Q: The target is a KTSC domain-containing protein from Morganellaceae: MFKHHVNSPNIYTIGYDNETKVLEINFISNRTIKYINVPLINYQRLTVAKDKEHYIEKYINNKYLKIKDC
The starting binder is a nanobody, numbered sequentially along its chain: EVQLVESGGGLVQAGGSLRLFCAASGFTVSDYYISWLRQAPGKRREWVALILTDGRTFYADSVKDRFTISRDNAKNTVSLQMNSLKPEDTAIYFCARLDPNVLAVDPEDYDYWGQGTQVTVSS

Structure prediction before any mutation:
């Protein structure tokens, strides 16, 4: 999984694996959340969203299974 | 009645291997998400591995590439192969069932737990 830095108040990196449909969010607080079965289109929309934290809350956080911190 | 029973725990030297088993009764194991969790002395219970209904698997970073969760539908069991064991893997290991309709893998969301099996890794 390739991770890239984003310009966001609380997010450090975002990664996505299109084969497994796993979205990984690494927060500046060192928290990590993995979201399962995230379609590619939702990842693409996340990457271009102006407010990525709002996008996650509205379209990701309560729609896909999440696994907190490993 | 729904039950989960763990087995296969024991004492093993660092670098060794163990295979844990979770025998399910009262439900079909492939209809639910099944996790392994562990609790070390004086620590909170932590998630270790998850297998989904479609067979995909996920692991905590601390055990990735060392542990493998698998399911045997004929025996209605889930297992955890643990390789390259370290003293920090010492814990009581639990299997737990999660309804596939839940949206989080949190301890409060598991509806049934096994009683646990002790794994002790000596240096």
């Amino acid at each position: 999984m390739f991770k890239h830095h984003v310009n966001s108040p609380n997010i450090y990196t975002i990664g996505y694996d299109n084969e497994t449909k796993v979205l990984e969010i690494n927060f500046i607080s060192n928290r990590t959340i993995k979201y399962i079965n995230v379609p590619l289109i939702n990842y693409q929309r996340l990457t271009v969203a102006k407010d990525k934290e709002h996008y996650i809350e509205k379209y990701i956080n309560n729609k896909y299974l999440k696994i907190k911190d490993c | 009645e729904v039950q989960l029973v763990e087995s296969g725990g024991g004492l093993v030297q660092a670098g060794g291997s163990l295979r844990l088993f979770c025998a399910a009764s009262g439900f079909t194991v492939s209809d639910y998400y099944i996790s392994w969790l562990r609790q070390a002395p004086g620590k909170r219970r932590e998630w270790v591995a998850l297998i989904l209904t479609d067979g995909r698997t996920f692991y905590a970073d601390s055990v990735k590439d060392r542990f493998t969760i698998s399911r045997d539908n004929a025996k209605n069991t889930v297992s955890l192969q643990m390789n390259s064991l370290k003293p920090e893997d010492t814990a009581i290991y639990f299997c737990a069932r999660l309804d596939p309709n839940v949206l989080a893998v949190d301890p409060e969301d598991y509806d049934y737990w096994g009683q646990g099996t002790q794994v002790t890794v000596s240096s």

A: Every structure here, and every gain, loss or tie in binding, is computed rather than measured.

Q: Binder Asp106 forms a salt bridge with target Lys68. Does Asp106 to Lys strengthen the binder's hold?

A: No, predicted binding gets weaker, and no reliable pose emerges. Replacing an attraction with two positive charges probably creates repulsion.

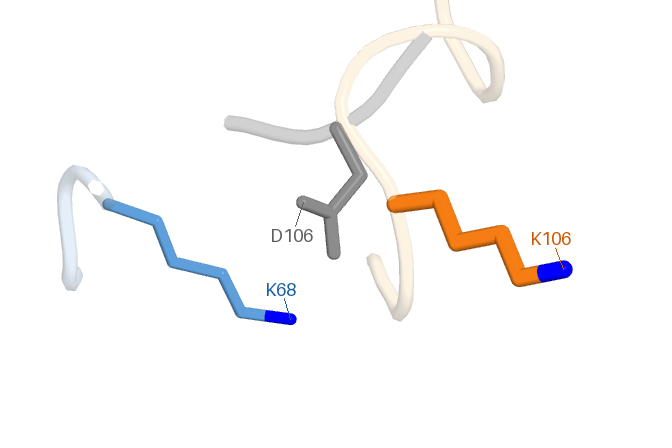
Asp106 to Lys is overlaid on the earlier pose near target Lys68, with the old side chain gray, the new orange and the target blue. Throughout, dashed lines are the polar contacts of just the one model drawn; the text counts only contacts that most of the models share.

Q: Binder Tyr33 rests against target Leu65, and Tyr59 grazes target Cys70. Could Tyr33 to Phe, Tyr59 to Thr and Asp106 to Glu cost some grip?

A: No, the predicted grip tightens greatly, making this the best design so far. All three keep their contacts. Binder Asp61 trades its salt bridge with target Lys34 for a backbone hydrogen bond with target Asp69, while Val105 loses its packing on target Leu65 and backbone bond with target Lys66. The binder may settle differently, but no single edit can be credited.

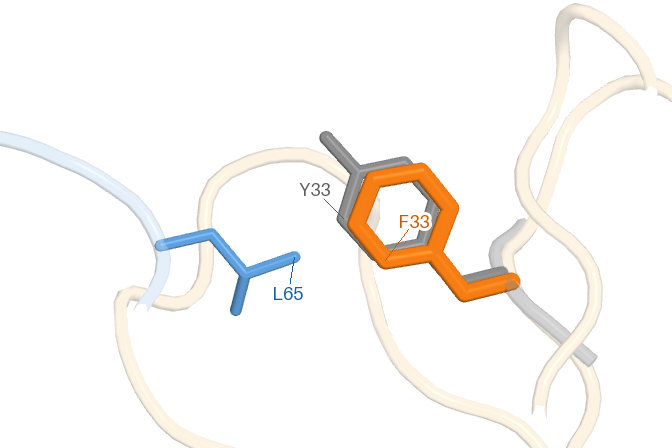
Tyr33 to Phe is shown beside target Leu65.

Q: Binder Leu50 contacts target Ile67, Arg56 hydrogen-bonds to target Thr20 and Asn37, and Val105 now skims target Leu65 through Ile67. Do Leu50 to Ile, Arg56 to Tyr and Val105 to Phe damage the interface?

A: Yes, predicted binding suffers badly. With no dependable pose, crowding by the new rings is only a guess.

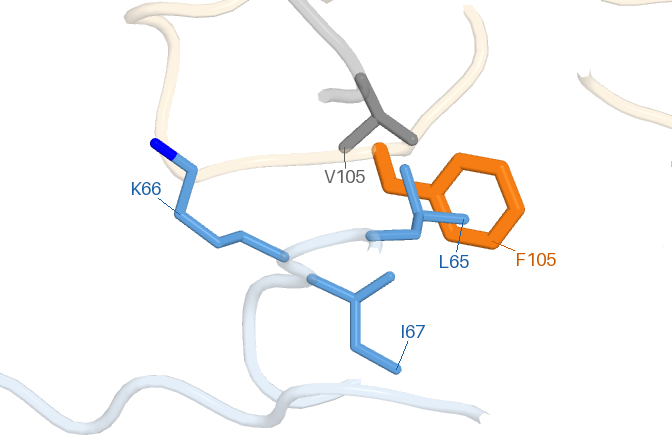
Val105 to Phe appears with target Leu65, Lys66 and Ile67.

Q: Binder Leu52 brushes target Ile36 and Leu65, and Val102 also brushes the latter. After Leu50 to Lys, Leu52 to Phe and Val102 to Gly, does the binder attach better?

A: No, it is predicted to attach far less well, and its placement is uncertain. Burying a charge against hydrophobic target Ile67 may contribute.

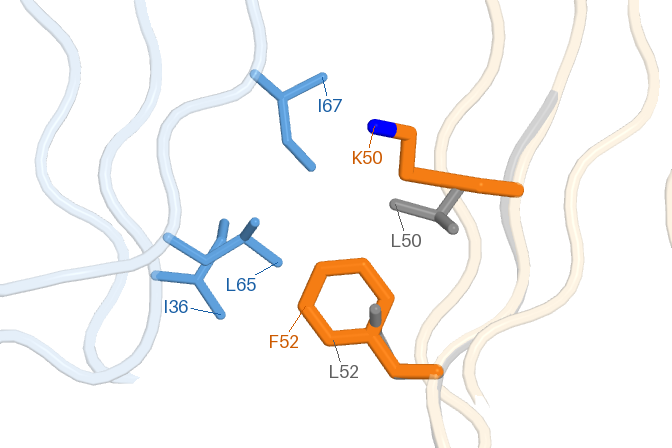
Leu52 to Phe and Leu50 to Lys are overlaid on the earlier pose near target Ile36, Leu65 and Ile67.

Q: Binder Phe33 lies against target Leu65, Arg56 still bonds to target Thr20 and Asn37, and Ala104 grazes target Leu65 and Lys66. Would Phe33 to Tyr, Arg56 to Gln and Ala104 to Ser make the binder better?

A: Probably, yes; the prediction makes it the best design so far. Tyr33 hydrogen-bonds to target Asn37 in Arg56's place, and Gln56 nestles against target Thr20 while bonding to its backbone. Ser104 stays peripheral, and Glu106 loses its salt bridge. Sharing the polar partners between two side chains may give a better fit.

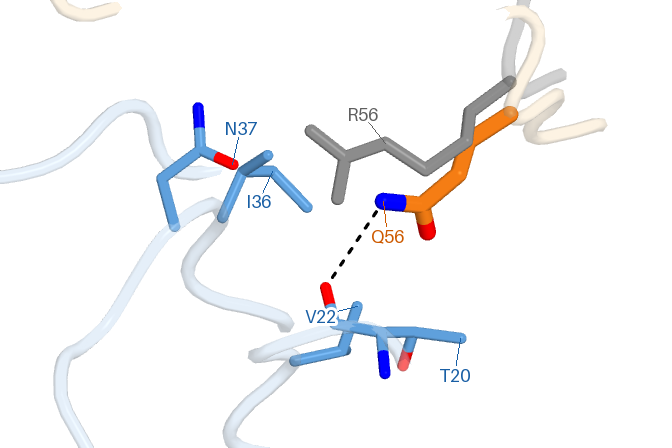
Arg56 to Gln is shown among target Thr20, Val22, Ile36 and Asn37.

Q: Binder Phe58 packs against target Val22, Lys34, Ile36 and Ile67. Does Phe58 to Leu make the binder stickier?

A: No, it is predicted to be much less sticky. Leu58 reaches only target Ile36, and binder Tyr33 and Asp61 lose their hydrogen bonds. Although Asp61 regains its salt bridge, it and binder Arg44 approach like charges on the target. Leucine seems too small to cover this largely hydrophobic patch, letting the interface shift.

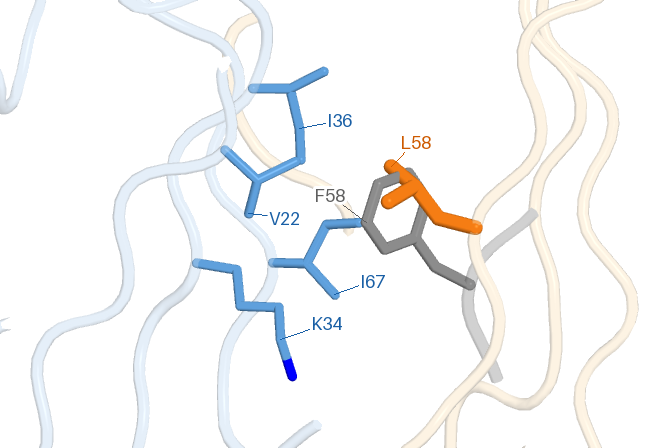
Phe58 to Leu is shown against target Val22, Lys34, Ile36 and Ile67.

Q: Binder Thr59 scarcely reaches target Cys70. Does Thr59 to Val strengthen the hold?

A: No, predicted binding stays roughly where it was, so Thr59 remains. The similarly shaped valine makes the same faint contact, suggesting the hydroxyl matters little.

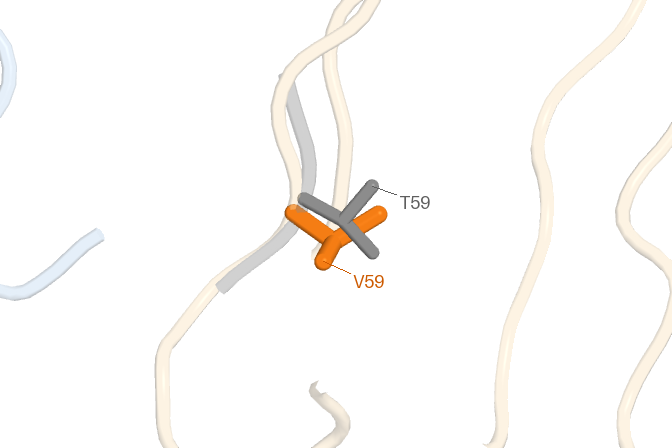
Thr59 to Val is shown with no target residue close enough to draw.

Q: Binder Thr57, next to Phe58, has no steady target contact. Could Thr57 to Pro, Phe58 to Tyr and Thr59 to Tyr cost some grip?

A: Yes, the predicted grip loosens sharply, leaving no convincing pose. Proline might distort the backbone, or Tyr58's hydroxyl might suit the hydrophobic patch poorly.

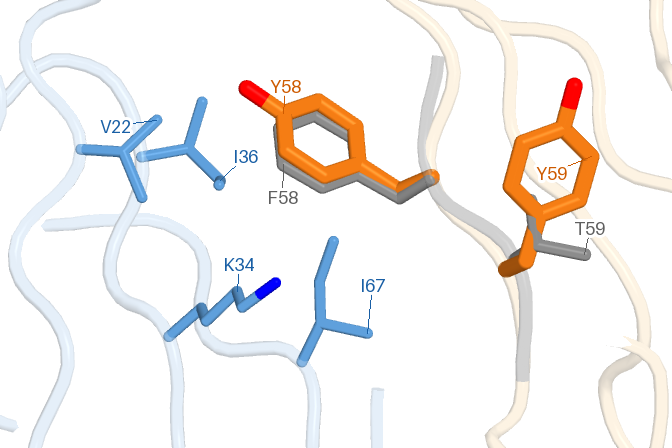
Phe58 to Tyr and Thr59 to Tyr are overlaid on the earlier pose near target Val22, Lys34, Ile36 and Ile67.

Q: Binder Gln56 holds target Thr20, while Thr59 and Ser104 make only glancing contacts. Do Gln56 to Arg, Thr59 to Tyr and Ser104 to Thr damage the interface?

A: Yes, binding is expected to suffer greatly. Arg56 bonds to target Thr20 and Asn37, and binder Tyr33 loses its bond to the latter. Tyr59 and Thr104 remain marginal. Competition for target Asn37 may contribute, but hardly explains so large a drop.

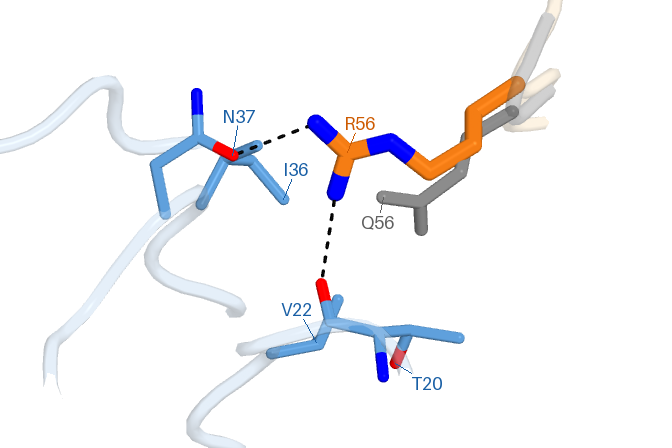
Gln56 to Arg appears among target Thr20, Val22, Ile36 and Asn37.

Q: Binder Val102 only brushes target Leu65. After Val102 to Ala, does the binder attach better?

A: Yes, it is predicted to attach better, and becomes the best design so far. Ala102 is still a marginal contact, but binder Leu98 now packs against target Leu65. The smaller side chain may let the CDR3 loop settle closer.

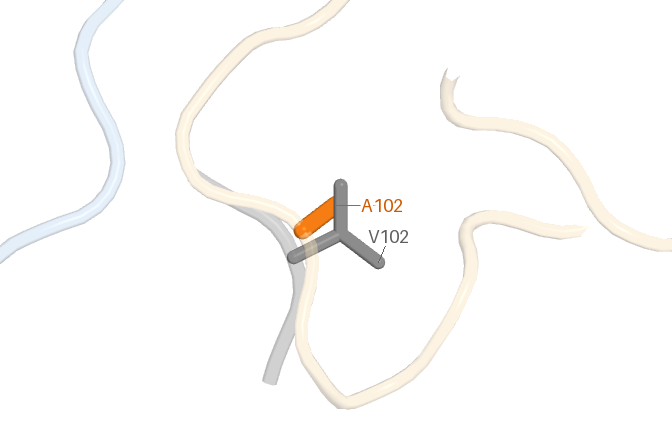
Val102 to Ala is shown with no target residue near enough to draw.

Q: Binder Leu52 grazes target Ile36, Gln56 bonds to target Thr20, and Leu98 rests on target Leu65. Would Leu52 to Met, Gln56 to Leu and Leu98 to Gln make the binder better?

A: Probably not; the prediction looks worse. Met52 gains packing against target Ile36, but Leu56 touches target Thr20 without the hydrogen bond, and Gln98 hardly reaches target Leu65. Mismatched polarity at these last two sites probably outweighs the gain.

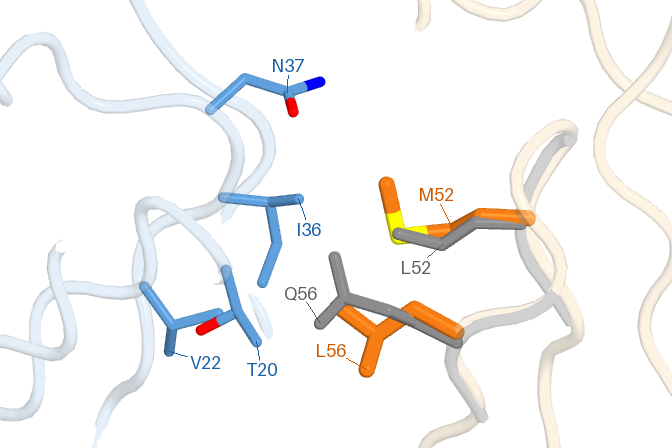
Gln56 to Leu and Leu52 to Met appear with target Thr20, Val22, Ile36 and Asn37.

Q: Binder Leu50 skims target Leu65 and Ile67, while Leu103 contacts target Asn62 and Tyr64 and bonds backbone to backbone with target Lys66. Do Leu50 to Phe, Leu98 to Lys and Leu103 to Val make the binder stickier?

A: No, far less sticky by prediction, with no trustworthy pose. A charge beside target Leu65, a bulky ring or valine's shorter reach could each be responsible.

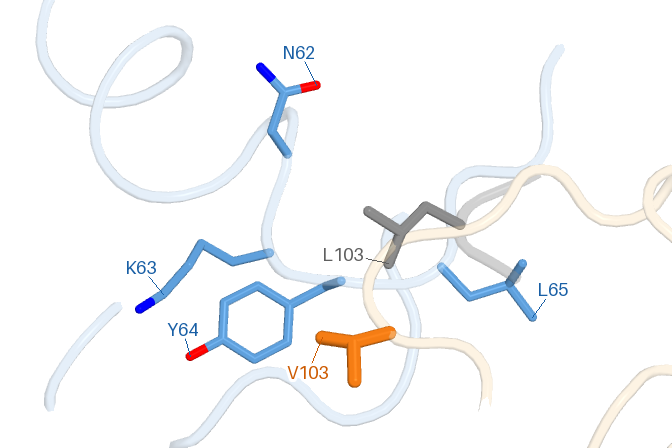
Leu103 to Val is overlaid on the earlier pose near target Asn62 through Leu65.

Q: Binder Thr59 and Ala102 lightly touch target Cys70 and Leu65, respectively. Do Thr59 to Tyr, Ala102 to Val and Leu103 to Ile strengthen the hold?

A: No, predicted binding gets much weaker. Ile103 keeps leucine's packing but loses the backbone bond to target Lys66, perhaps because it branches nearer the backbone. Binder Leu98 also loses its packing, consistent with valine's return at 102.

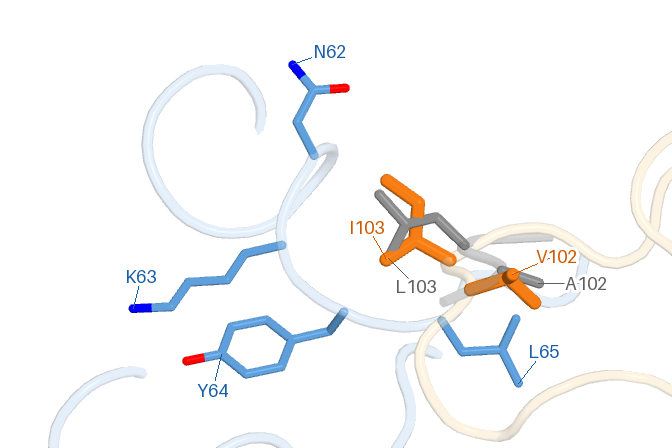
Leu103 to Ile and Ala102 to Val appear beside target Asn62 through Leu65.

Q: Binder Phe58 still covers target Val22, Lys34, Ile36 and Ile67. Could Phe58 to Met cost some grip?

A: Yes, the modelled grip loosens. Met58 keeps only target Ile36 and Ile67, and binder Leu98 loses its packing. Methionine seems to replace the broad ring better than leucine does, but still incompletely.

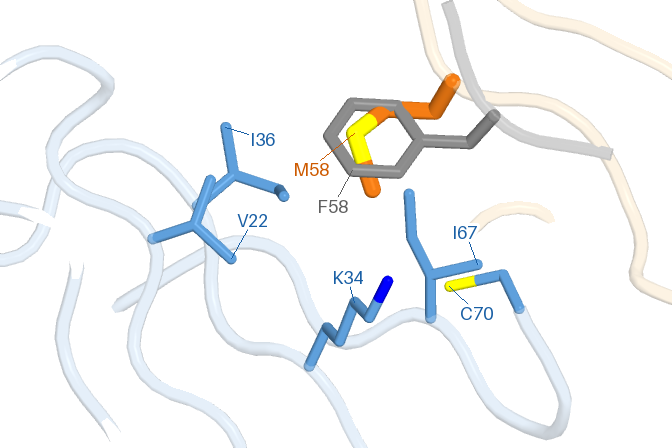
Phe58 to Met is shown against target Val22, Lys34, Ile36 and Ile67.

Q: Binder Phe58 covers that patch, Leu98 meets target Leu65, and Leu103 meets target Asn62 and Tyr64. Do Phe58 to Val, Leu98 to Tyr and Leu103 to Val damage the interface?

A: Yes, predicted binding suffers severely, and the binder cannot be placed reliably. Losing the ring at 58 plausibly contributes, given the single edits there.

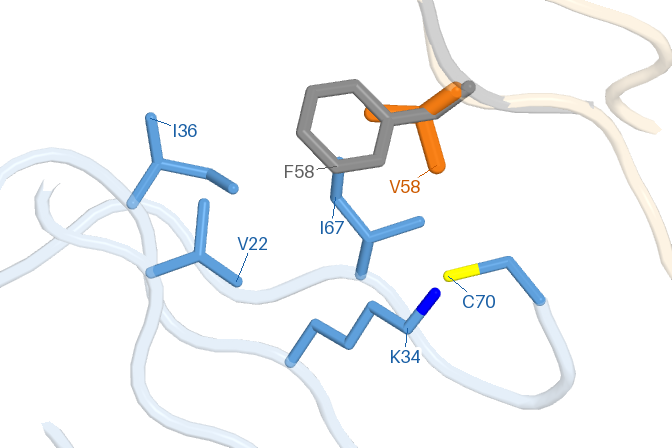
Phe58 to Val is overlaid on the earlier pose near target Val22, Lys34, Ile36 and Ile67.

Q: Binder Gln56 and Leu103 bond to the target's backbone, and Ala102 grazes target Leu65. After Gln56 to Trp, Ala102 to Tyr and Leu103 to Ile, does the binder attach better?

A: No, it is predicted to attach far less well, with no clear pose. The large rings may not fit, and isoleucine may again disturb the backbone bond.

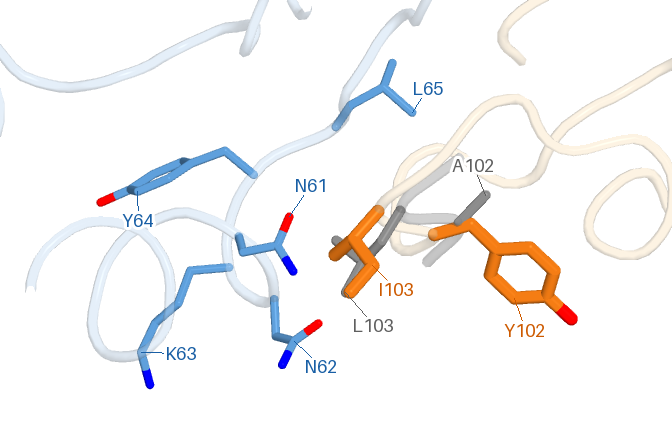
Leu103 to Ile and Ala102 to Tyr appear beside target Asn61 through Leu65.

Q: Which design ranks best overall?

A: The one from the Val102 to Ala trial, which also carries Arg56 to Gln, Tyr59 to Thr, Ala104 to Ser and Asp106 to Glu. It ranks far above the start, with a confidently predicted interface: EVQLVESGGGLVQAGGSLRLFCAASGFTVSDYYISWLRQAPGKRREWVALILTDGQTFTADSVKDRFTISRDNAKNTVSLQMNSLKPEDTAIYFCARLDPNALSVEPEDYDYWGQGTQVTVSS

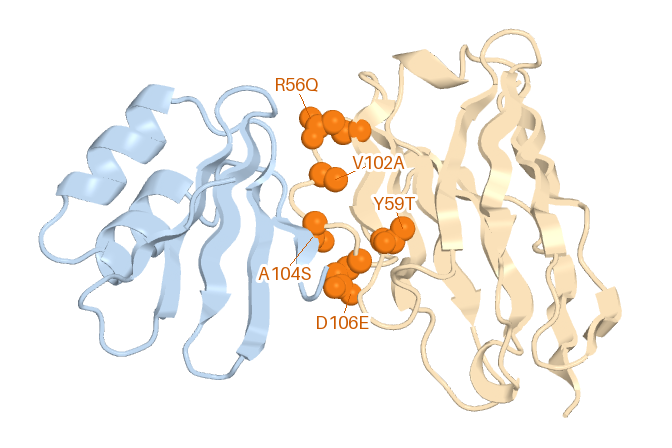
The final complex shows the target in pale blue, the binder in pale orange and side chains differing from the start as orange spheres.

Q: What does this target want from a binder?

A: Most clearly, the predictions favor phenylalanine at binder position 58, covering target Val22, Lys34, Ile36 and Ile67. Binder Trp47 and Val105 add hydrophobic packing on target Ile67, as Tyr33 and Leu98 do on target Leu65, apparently helped by a small Ala102. Hydrogen bonds surround this core: binder Tyr33 to target Asn37, and binder Gln56, Asp61 and Leu103 to the backbone of target Thr20, Asp69 and Lys66, respectively. Threonine or valine suits binder position 59.

The predictions disfavor leucine or methionine at binder position 58 and lysine at 106. Tyrosine at 59, polar replacements at 98, valine or isoleucine at 103 and changes to Leu50 also look risky, though they appear only alongside other edits.